Student: The target is a DUF4252 domain-containing protein from Bacteroidales.

Target sequence: MKQKMRYILSALLLMVTISISAQEGLYIGDIFAHYGKRHGSTMVQLSADVLKAYDITLYKSLSFRPDASGPYNWTWIMACVDQDKHRAKKIKETVFDGNLKSGYYQLPQVKKGINRFILFKTDDKRKRATLIYIEGTLNSAELVSMLFSKK

Starting minibinder: NKLKEEFEKKAAKLYKRMKGVLEIREYPGDDDNDIRYESLLFQLQALEALDKRARRRSRSRSRSRSRSRS

This is the structural model for those sequences.
């Protein structure tokens, strides 16, 4: 029973090899840089071999606790997302109580044939946030479905 | 409690399919509550969507060869 947790708590690896293309011209790259190694964070990466099997060239995701105050608080996080959102080709958002709850953003291609996606989600009390960035040739329909079409 | 069980079940399933190429880096925190597992489940949902697509693509490829008669 406790063996199951070892599947997801394997050895810590530094994310220095995470693609610069994931952060190329994207403000959300600063969120990954600041929160990626913070206490209470969980970073997920897929190896290059797994990426090929799933028609993706990059996957990284981060679950983190936004600072309550200071320079990297919720206002700063939302500014990063908003900056990248402005060039998105497709946007789907859920807003609760005046605040972003969930966001899906399909960005213009930088490399031909490679789609780029930002997914964002937080809880009703805004105590944690999840940021996901994906590059690949995959169709976006499944990502949208898992984020917004499900009840 | 239920969210923790759901997370562990999905993670074990995905880890088995991804065979140790899934790297999860966790820095322990103080929020061992439903909010933490809800956030972690969202990360797994994205991975699960990718895995479902890959399984569907593999099954479709097999049927295409059978049907093409080449």
């Amino acid at each position: 029973m406790k063996q199951k947790m070892r599947y997801i708590l394997s050895a810590l690896l530094l994310m220095v090899t995470i693609s610069i293309s994931a952060q190329e011209g994207l403000y959300i790259g600063d969120i990954f840089a600041h929160y990626g190694k913070r206490h209470g964070s969980t970073m997920v990466q897929l190896s290059a071999d797994v990426l090929k099997a799933y028609d993706i060239t990059l996957y990284k995701s981060l679950s983190f606790r936004p600072d309550a105050s200071g320079p990297y608080n919720w206002t700063w996080i939302m500014a990063c997302v908003d900056q990248d959102k402005h060039r998105a080709k497709k946007i789907k958002e859920t807003v609760f109580d005046g605040n972003l709850k969930s966001g899906y953003y399909q960005l213009p291609q930088v490399k031909k044939g490679i789609n780029r996606f930002i997914l964002f989600k937080t809880d009703d009390k805004r105590k944690r946030a999840t940021l996901i960035y994906i590059e690949g040739t995959l169709n976006s329909a499944e990502l949208v479905s898992m984020l917004f079409s499900k009840k | 409690n239920k969210l923790k069980e759901e997370f562990e079940k999905k993670a074990a399933k995905l880890y088995k399919r991804m065979k140790g190429v899934l790297e999860i880096r966790e820095y322990p925190g103080d929020d061992d509550n439903d909010i933490r597992y809800e956030s972690l489940l969202f990360q797994l949902q994205a991975l699960e969507a990718l895995d479902k697509r890959a399984r569907r693509r593999s099954r479709s490829r097999s049927r295409s060869r059978s049907r093409s008669r080449s």

All structures and outcomes here come from computation, with nothing measured in an experiment.

The first candidate carries D51->F. What does that replace, and how does it fare?

Tutor: D51, in the binder's second helix, rests against target Y54 and hydrogen-bonds to it. The substitution is predicted to destabilize the complex and is dropped. No reliable placement of the binder emerges, but phenylalanine cannot make that hydrogen bond, which may explain the loss.

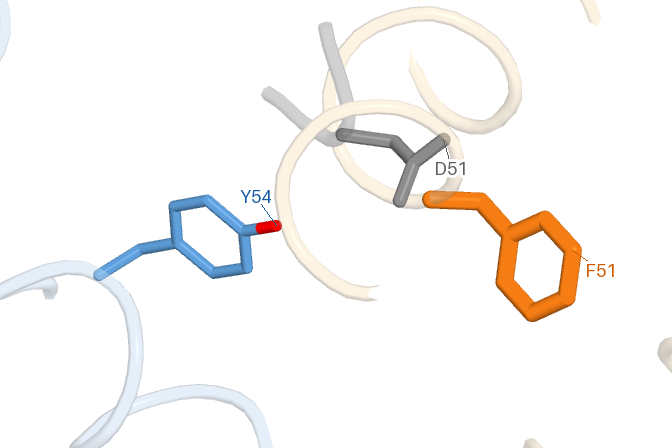
D51->F beside target Y54, with the old side chain in gray, the new one in orange and target residues in blue. Only one of the repeated predictions is pictured each time, with dashes for its possible hydrogen bonds; the text follows the consensus of the predictions, so the two can differ.

Student: What about Q45->Y in the same helix?

Tutor: Binder Q45 only grazes target M146. This candidate performs about the same in silico, so the starting design stays. Tyrosine makes fuller contact with M146, apparently to little benefit.

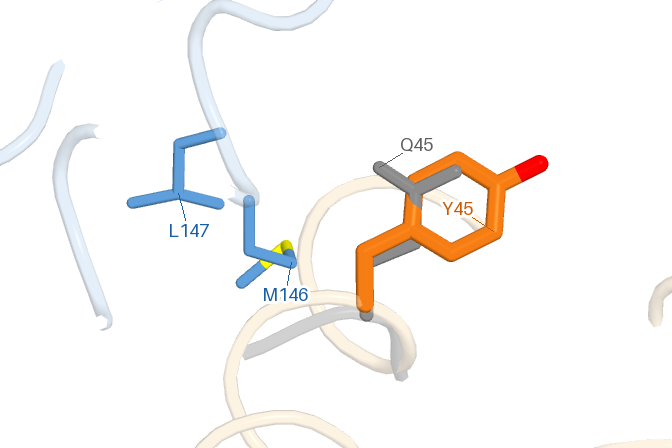
Q45->Y near target M146 and L147.

Student: And D51->M, which puts a flexible side chain where aspartate meets target Y54?

Tutor: It underperforms the starting design in silico, again without a dependable bound structure. Methionine and phenylalanine differ in shape but are both nonpolar, suggesting that the aspartate's polar interaction matters.

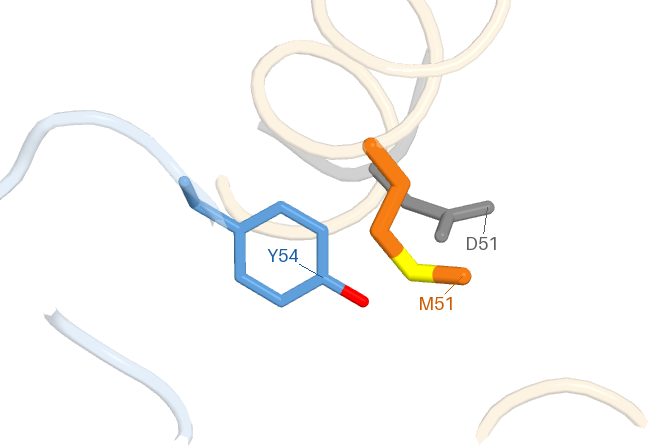
D51->M beside target Y54.

Student: How do R25->N, D30->A and R53->Y do together?

Tutor: R25, on the binder's strand, pairs its backbone with target M43, and loop residue D30 forms a salt bridge with target R65. In the second helix, R53 forms another with target D55 and touches L138. The trio is predicted to destabilize the complex and is set aside. Its contacts are too uncertain to describe. Removing salt bridges is a plausible cost, but no single substitution can be blamed.

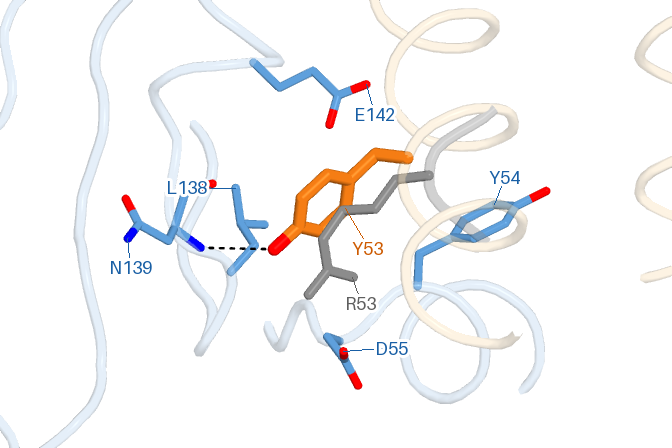
R53->Y near target Y54, D55, L138 and E142.

Student: What happens with I24->L?

Tutor: I24 sits on the binder's strand against target V44. Predicted stability is essentially unchanged, and isoleucine stays. Leucine leans on target T42 instead, perhaps trading one contact for a comparable one.

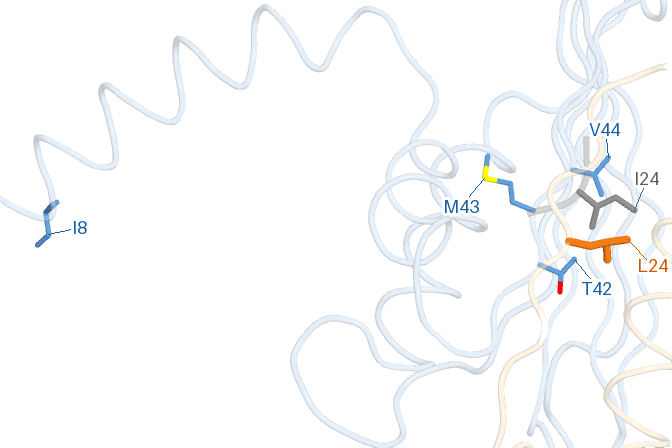
I24->L near target T42, M43 and V44.

Student: What does A46->V do?

Tutor: A46, in the binder's second helix, scarcely reaches target Y59, I132 and M146. Valine is predicted to stabilize the complex, making this the best design so far. It nestles against target I132 and L147, so its extra methyl groups probably fill hydrophobic space that alanine leaves empty.

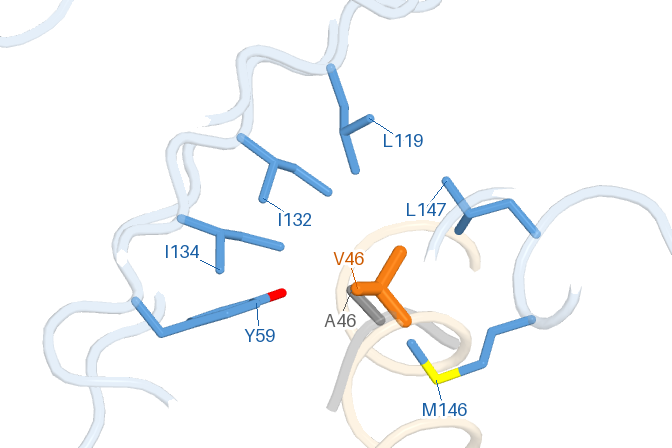
A46->V among target Y59, I132, M146 and L147.

Student: With V46 carried forward, how does E23->D compare?

Tutor: E23, on the binder's strand, shares a backbone hydrogen bond with target Q45. The candidate underperforms in silico and is dropped. Aspartate keeps that bond, but binder E26 loses contact with target T42, and packing shifts along the second helix. Aspartate's lower preference for strands may contribute.

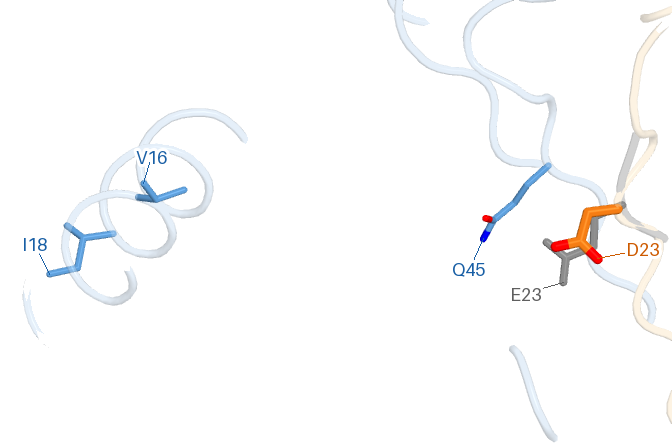
E23->D near target V16, I18 and Q45.

Student: And L50->W in the second helix?

Tutor: Binder L50 lies against target Y54 and Y59. Tryptophan is predicted to destabilize the complex severely, so leucine stays. The binder has no convincing bound position, and a likely inference is that the indole ring is too bulky for this site.

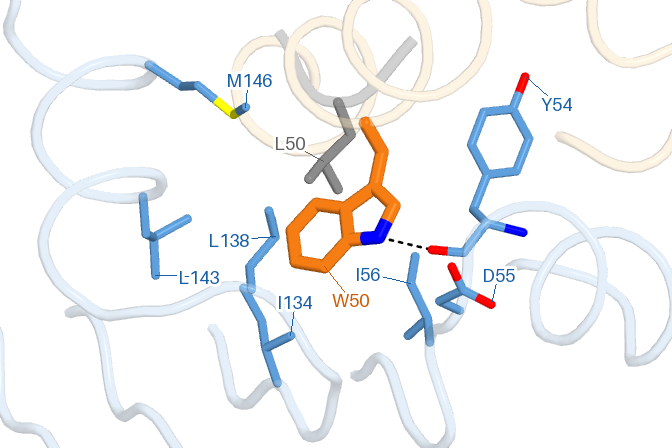
L50->W among target Y54, I56, I134 and L143.

Student: What about E8->L in the first helix?

Tutor: Binder E8 makes no lasting contact with the target. In silico, the candidate underperforms the best design so far. Leucine makes none either, yet binder S39 loses its hydrogen bonds to target S63 and T130, and binder I35 leaves target K127. Nothing in the local contacts explains this distant effect.

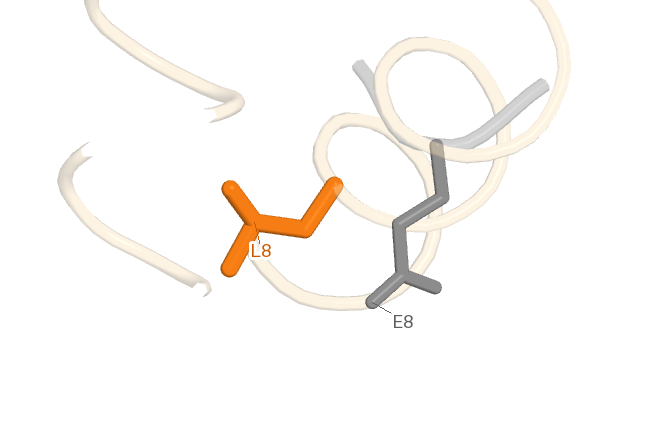
E8->L, with the old binder overlaid on the new pose and no target residue near enough to draw.

Student: How does R36->A fare?

Tutor: R36, in the binder's second helix, lies against target R128, bringing positive charges together. The substitution is predicted to destabilize the complex and is not kept. Alanine still touches R128, but binder E26 loses target T42, and binder Y27 loses its backbone bond to target G40 and its packing against S41. Despite the like charges, arginine may help seat the neighboring strand.

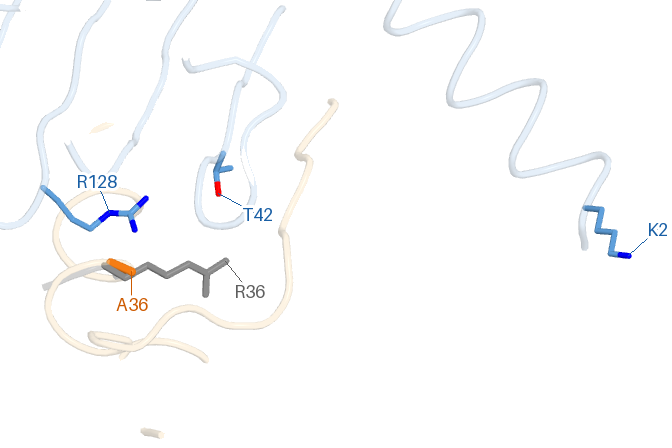
R36->A near target K2, T42 and R128.

Student: What comes of combining A12->K, R25->F and G29->N?

Tutor: In the binder, first-helix A12 has no consistent target partner, R25 pairs with the backbone of target M43 near positively charged K37, and loop residue G29 brushes target H39, G40 and R65. This combination underperforms in silico and is discarded. K12 and N29 make no persistent contacts, while F25 only skims target S41, T42 and M43. The backbone bonds to target M43 and G40 disappear, suggesting a loosened strand, though the individual effects cannot be separated.

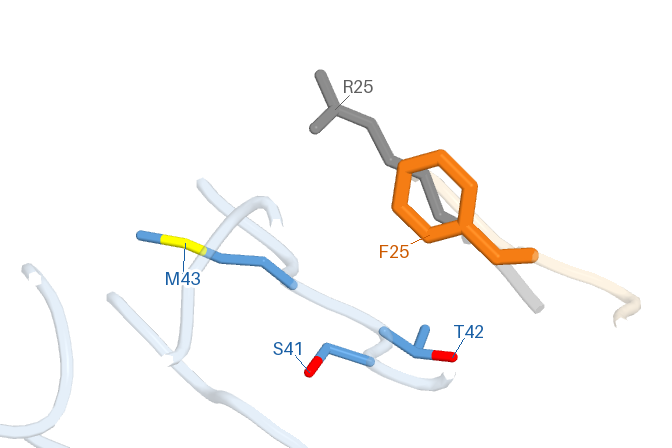
R25->F near target S41, T42 and M43, with the old binder overlaid on the new pose.

Student: And E26->Q on that strand?

Tutor: Binder E26 rests on target T42. Glutamine outperforms it in silico and joins V46 in the best design so far. It touches the same threonine, so the contacts do not explain the gain. A neutral amide may be easier to accommodate there than a charge.

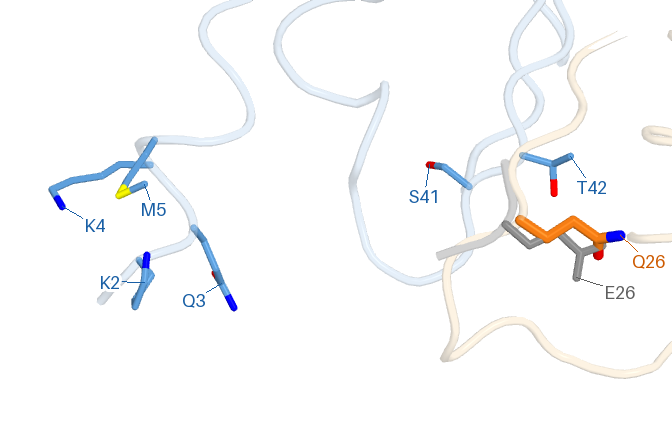
E26->Q near target S41, T42 and the stretch from K2 to M5.

Student: What does V21->G do?

Tutor: V21, in the loop before the binder's strand, touches target S47 and V50 and makes a backbone hydrogen bond with S47. Glycine is predicted to stabilize the complex and is carried forward. The backbone bond survives, although the side-chain packing goes, as does binder I24's contact with target V44. Meanwhile binder V46 reaches target L119, and binder R56 forms a salt bridge with target E142. Glycine's backbone freedom may let the binder settle more comfortably.

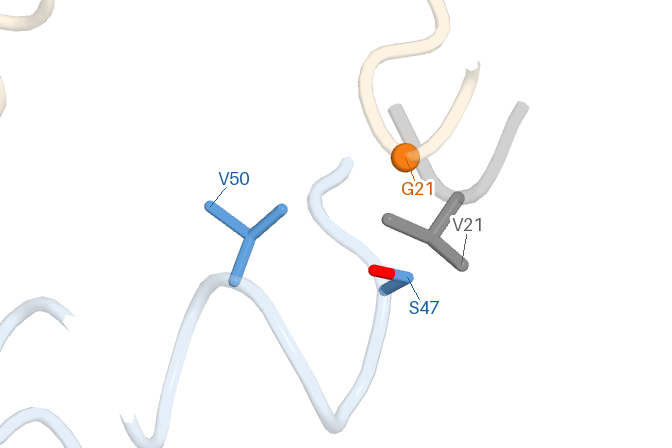
V21->G beside target S47 and V50.

Student: How about S39->Y?

Tutor: S39, in the binder's second helix, hydrogen-bonds to target S63 and T130 and touches R128. The candidate underperforms in silico, so serine remains. Tyrosine reaches target K121, T122 and D123 and bonds to the target's backbone, but serine's side-chain bonds are gone, and binder I35 loses target K127 and R128. The new contacts apparently cannot replace the fit of a small polar residue.

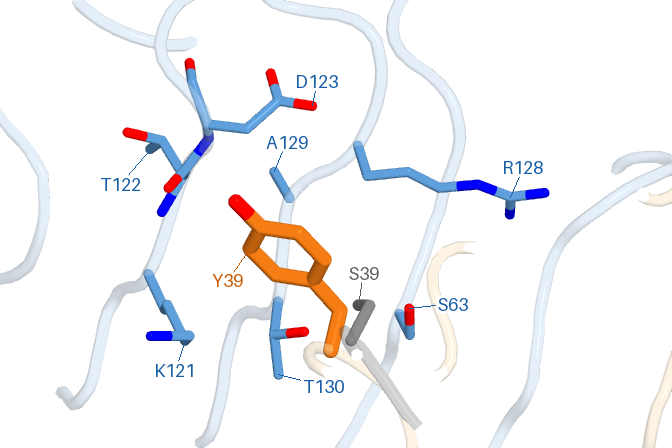
S39->Y among target S63, K121, T122, D123, R128 and T130.

Student: What does R36->A do now that the binder has Q26 and G21?

Tutor: Binder R36 still sits against the like-charged target R128. Once more, alanine is predicted to destabilize the complex, and arginine stays. A36 keeps touching R128, but this time binder I35 loses target D123, K127 and R128. Both backgrounds suggest that arginine supports its neighbors' contacts.

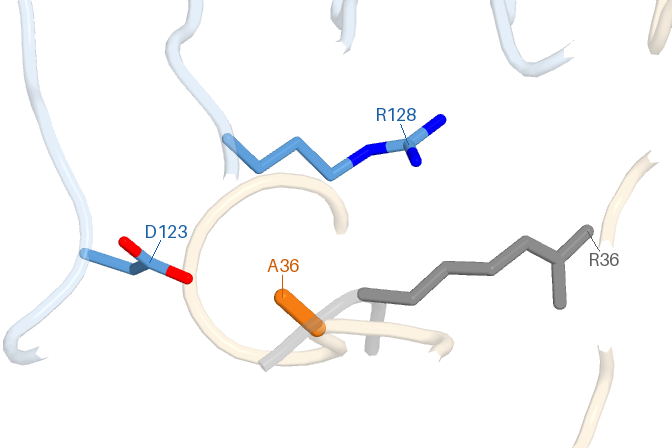
R36->A near target D123 and R128.

Student: What about Q45->D, A49->I and R53->Y, all in the second helix?

Tutor: Binder Q45 lightly brushes target L147, and binder A49 touches target M146. Binder R53 lies against target L138 and M146, with salt bridges to D55 and E142. Together the substitutions outperform the best design so far in silico, and all are kept. D45 forms a salt bridge with target K150, I49 covers target M146, L147 and K150, and Y53 meets target L138 and L143. Broader hydrophobic packing may outweigh the lost salt bridges, but the gain belongs to the group.

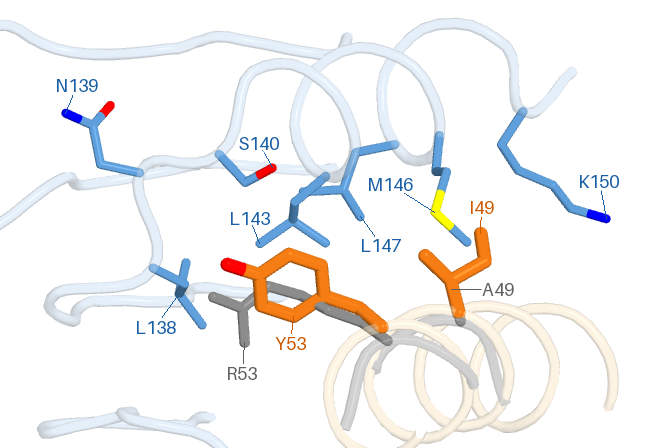
R53->Y and A49->I near target L138, L143, M146, L147 and K150.

Student: How does Y53->T compare, removing the ring that meets target L138 and L143?

Tutor: The two are roughly level in silico, and tyrosine stays. Threonine hardly reaches the target, just grazing E142, so the ring's packing appears dispensable.

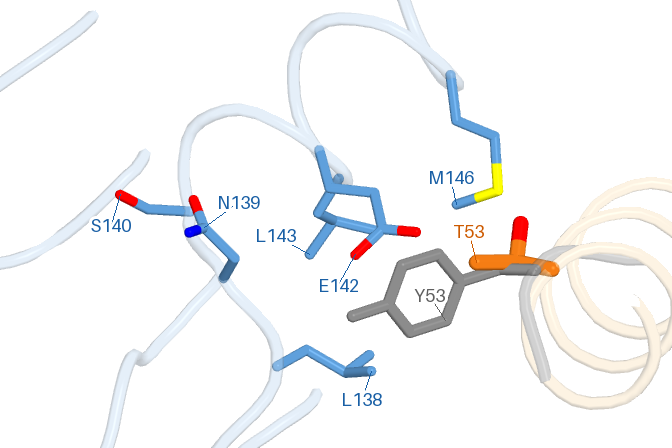
Y53->T near target L138, E142 and L143.

Student: And D45->T, where the binder's aspartate pairs with target K150?

Tutor: It leaves predicted stability about where it is, so aspartate is retained. Threonine has no regular target partner, implying that the salt bridge adds little. That makes binder I49 a plausible source of the group's gain, although no candidate tests it alone.

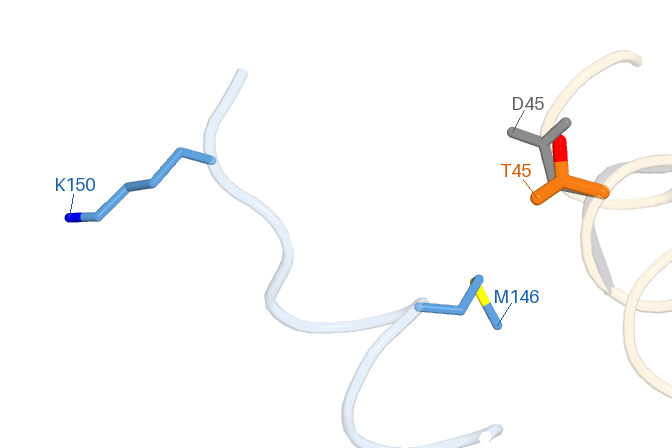
D45->T near target M146 and K150.

Student: Which design is best overall?

Tutor: The one carrying V21->G, E26->Q, Q45->D, A46->V, A49->I and R53->Y, which outperforms the starting design in silico by a wide margin.

Its sequence is: NKLKEEFEKKAAKLYKRMKGGLEIRQYPGDDDNDIRYESLLFQLDVLEILDKYARRRSRSRSRSRSRSRS

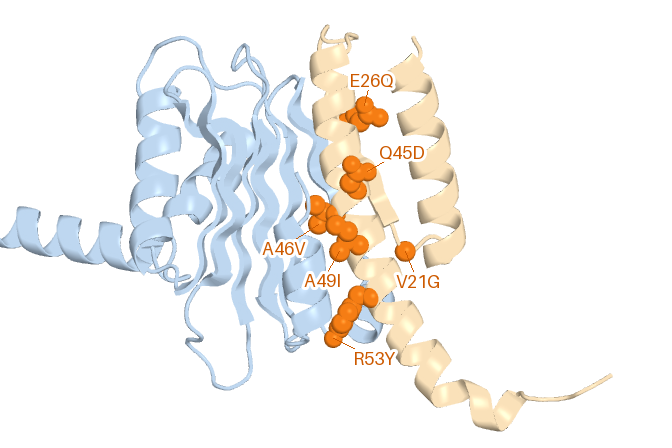
The whole final complex, with the target in pale blue, the binder in pale orange and side chains that differ from the start as orange spheres.

Student: So what does this target want from a binder?

Tutor: The predictions favor a strand and its flanking loops, binder positions 21 to 28, pairing backbone to backbone with the target between G40 and S47. Glycine is preferred to valine at 21, glutamate to aspartate at 23, and glutamine to glutamate at 26, while isoleucine and leucine both suit 24.

They also favor a helix with a fitted hydrophobic face: valine at 46 against target L119 and I132, leucine at 50 against target Y54 and Y59, and possibly isoleucine at 49 over target M146 and L147. Around that face, they prefer a small hydroxyl at 39 for target S63 and T130, aspartate at 51 for target Y54, and arginine at 36. Binder F42 and L47 add modelled packing and Q43 adds hydrogen bonds, but none of them is varied. Binder positions 45 and 53 look tolerant.

The predictions argue against bulky rings at binder positions 39 and 50, nonpolar replacements at 51, alanine at 36 and leucine at 8, even though that position lies away from the target. Extra contacts at one residue are not enough, and the favored designs preserve both the strand pairing and the fit of the helix.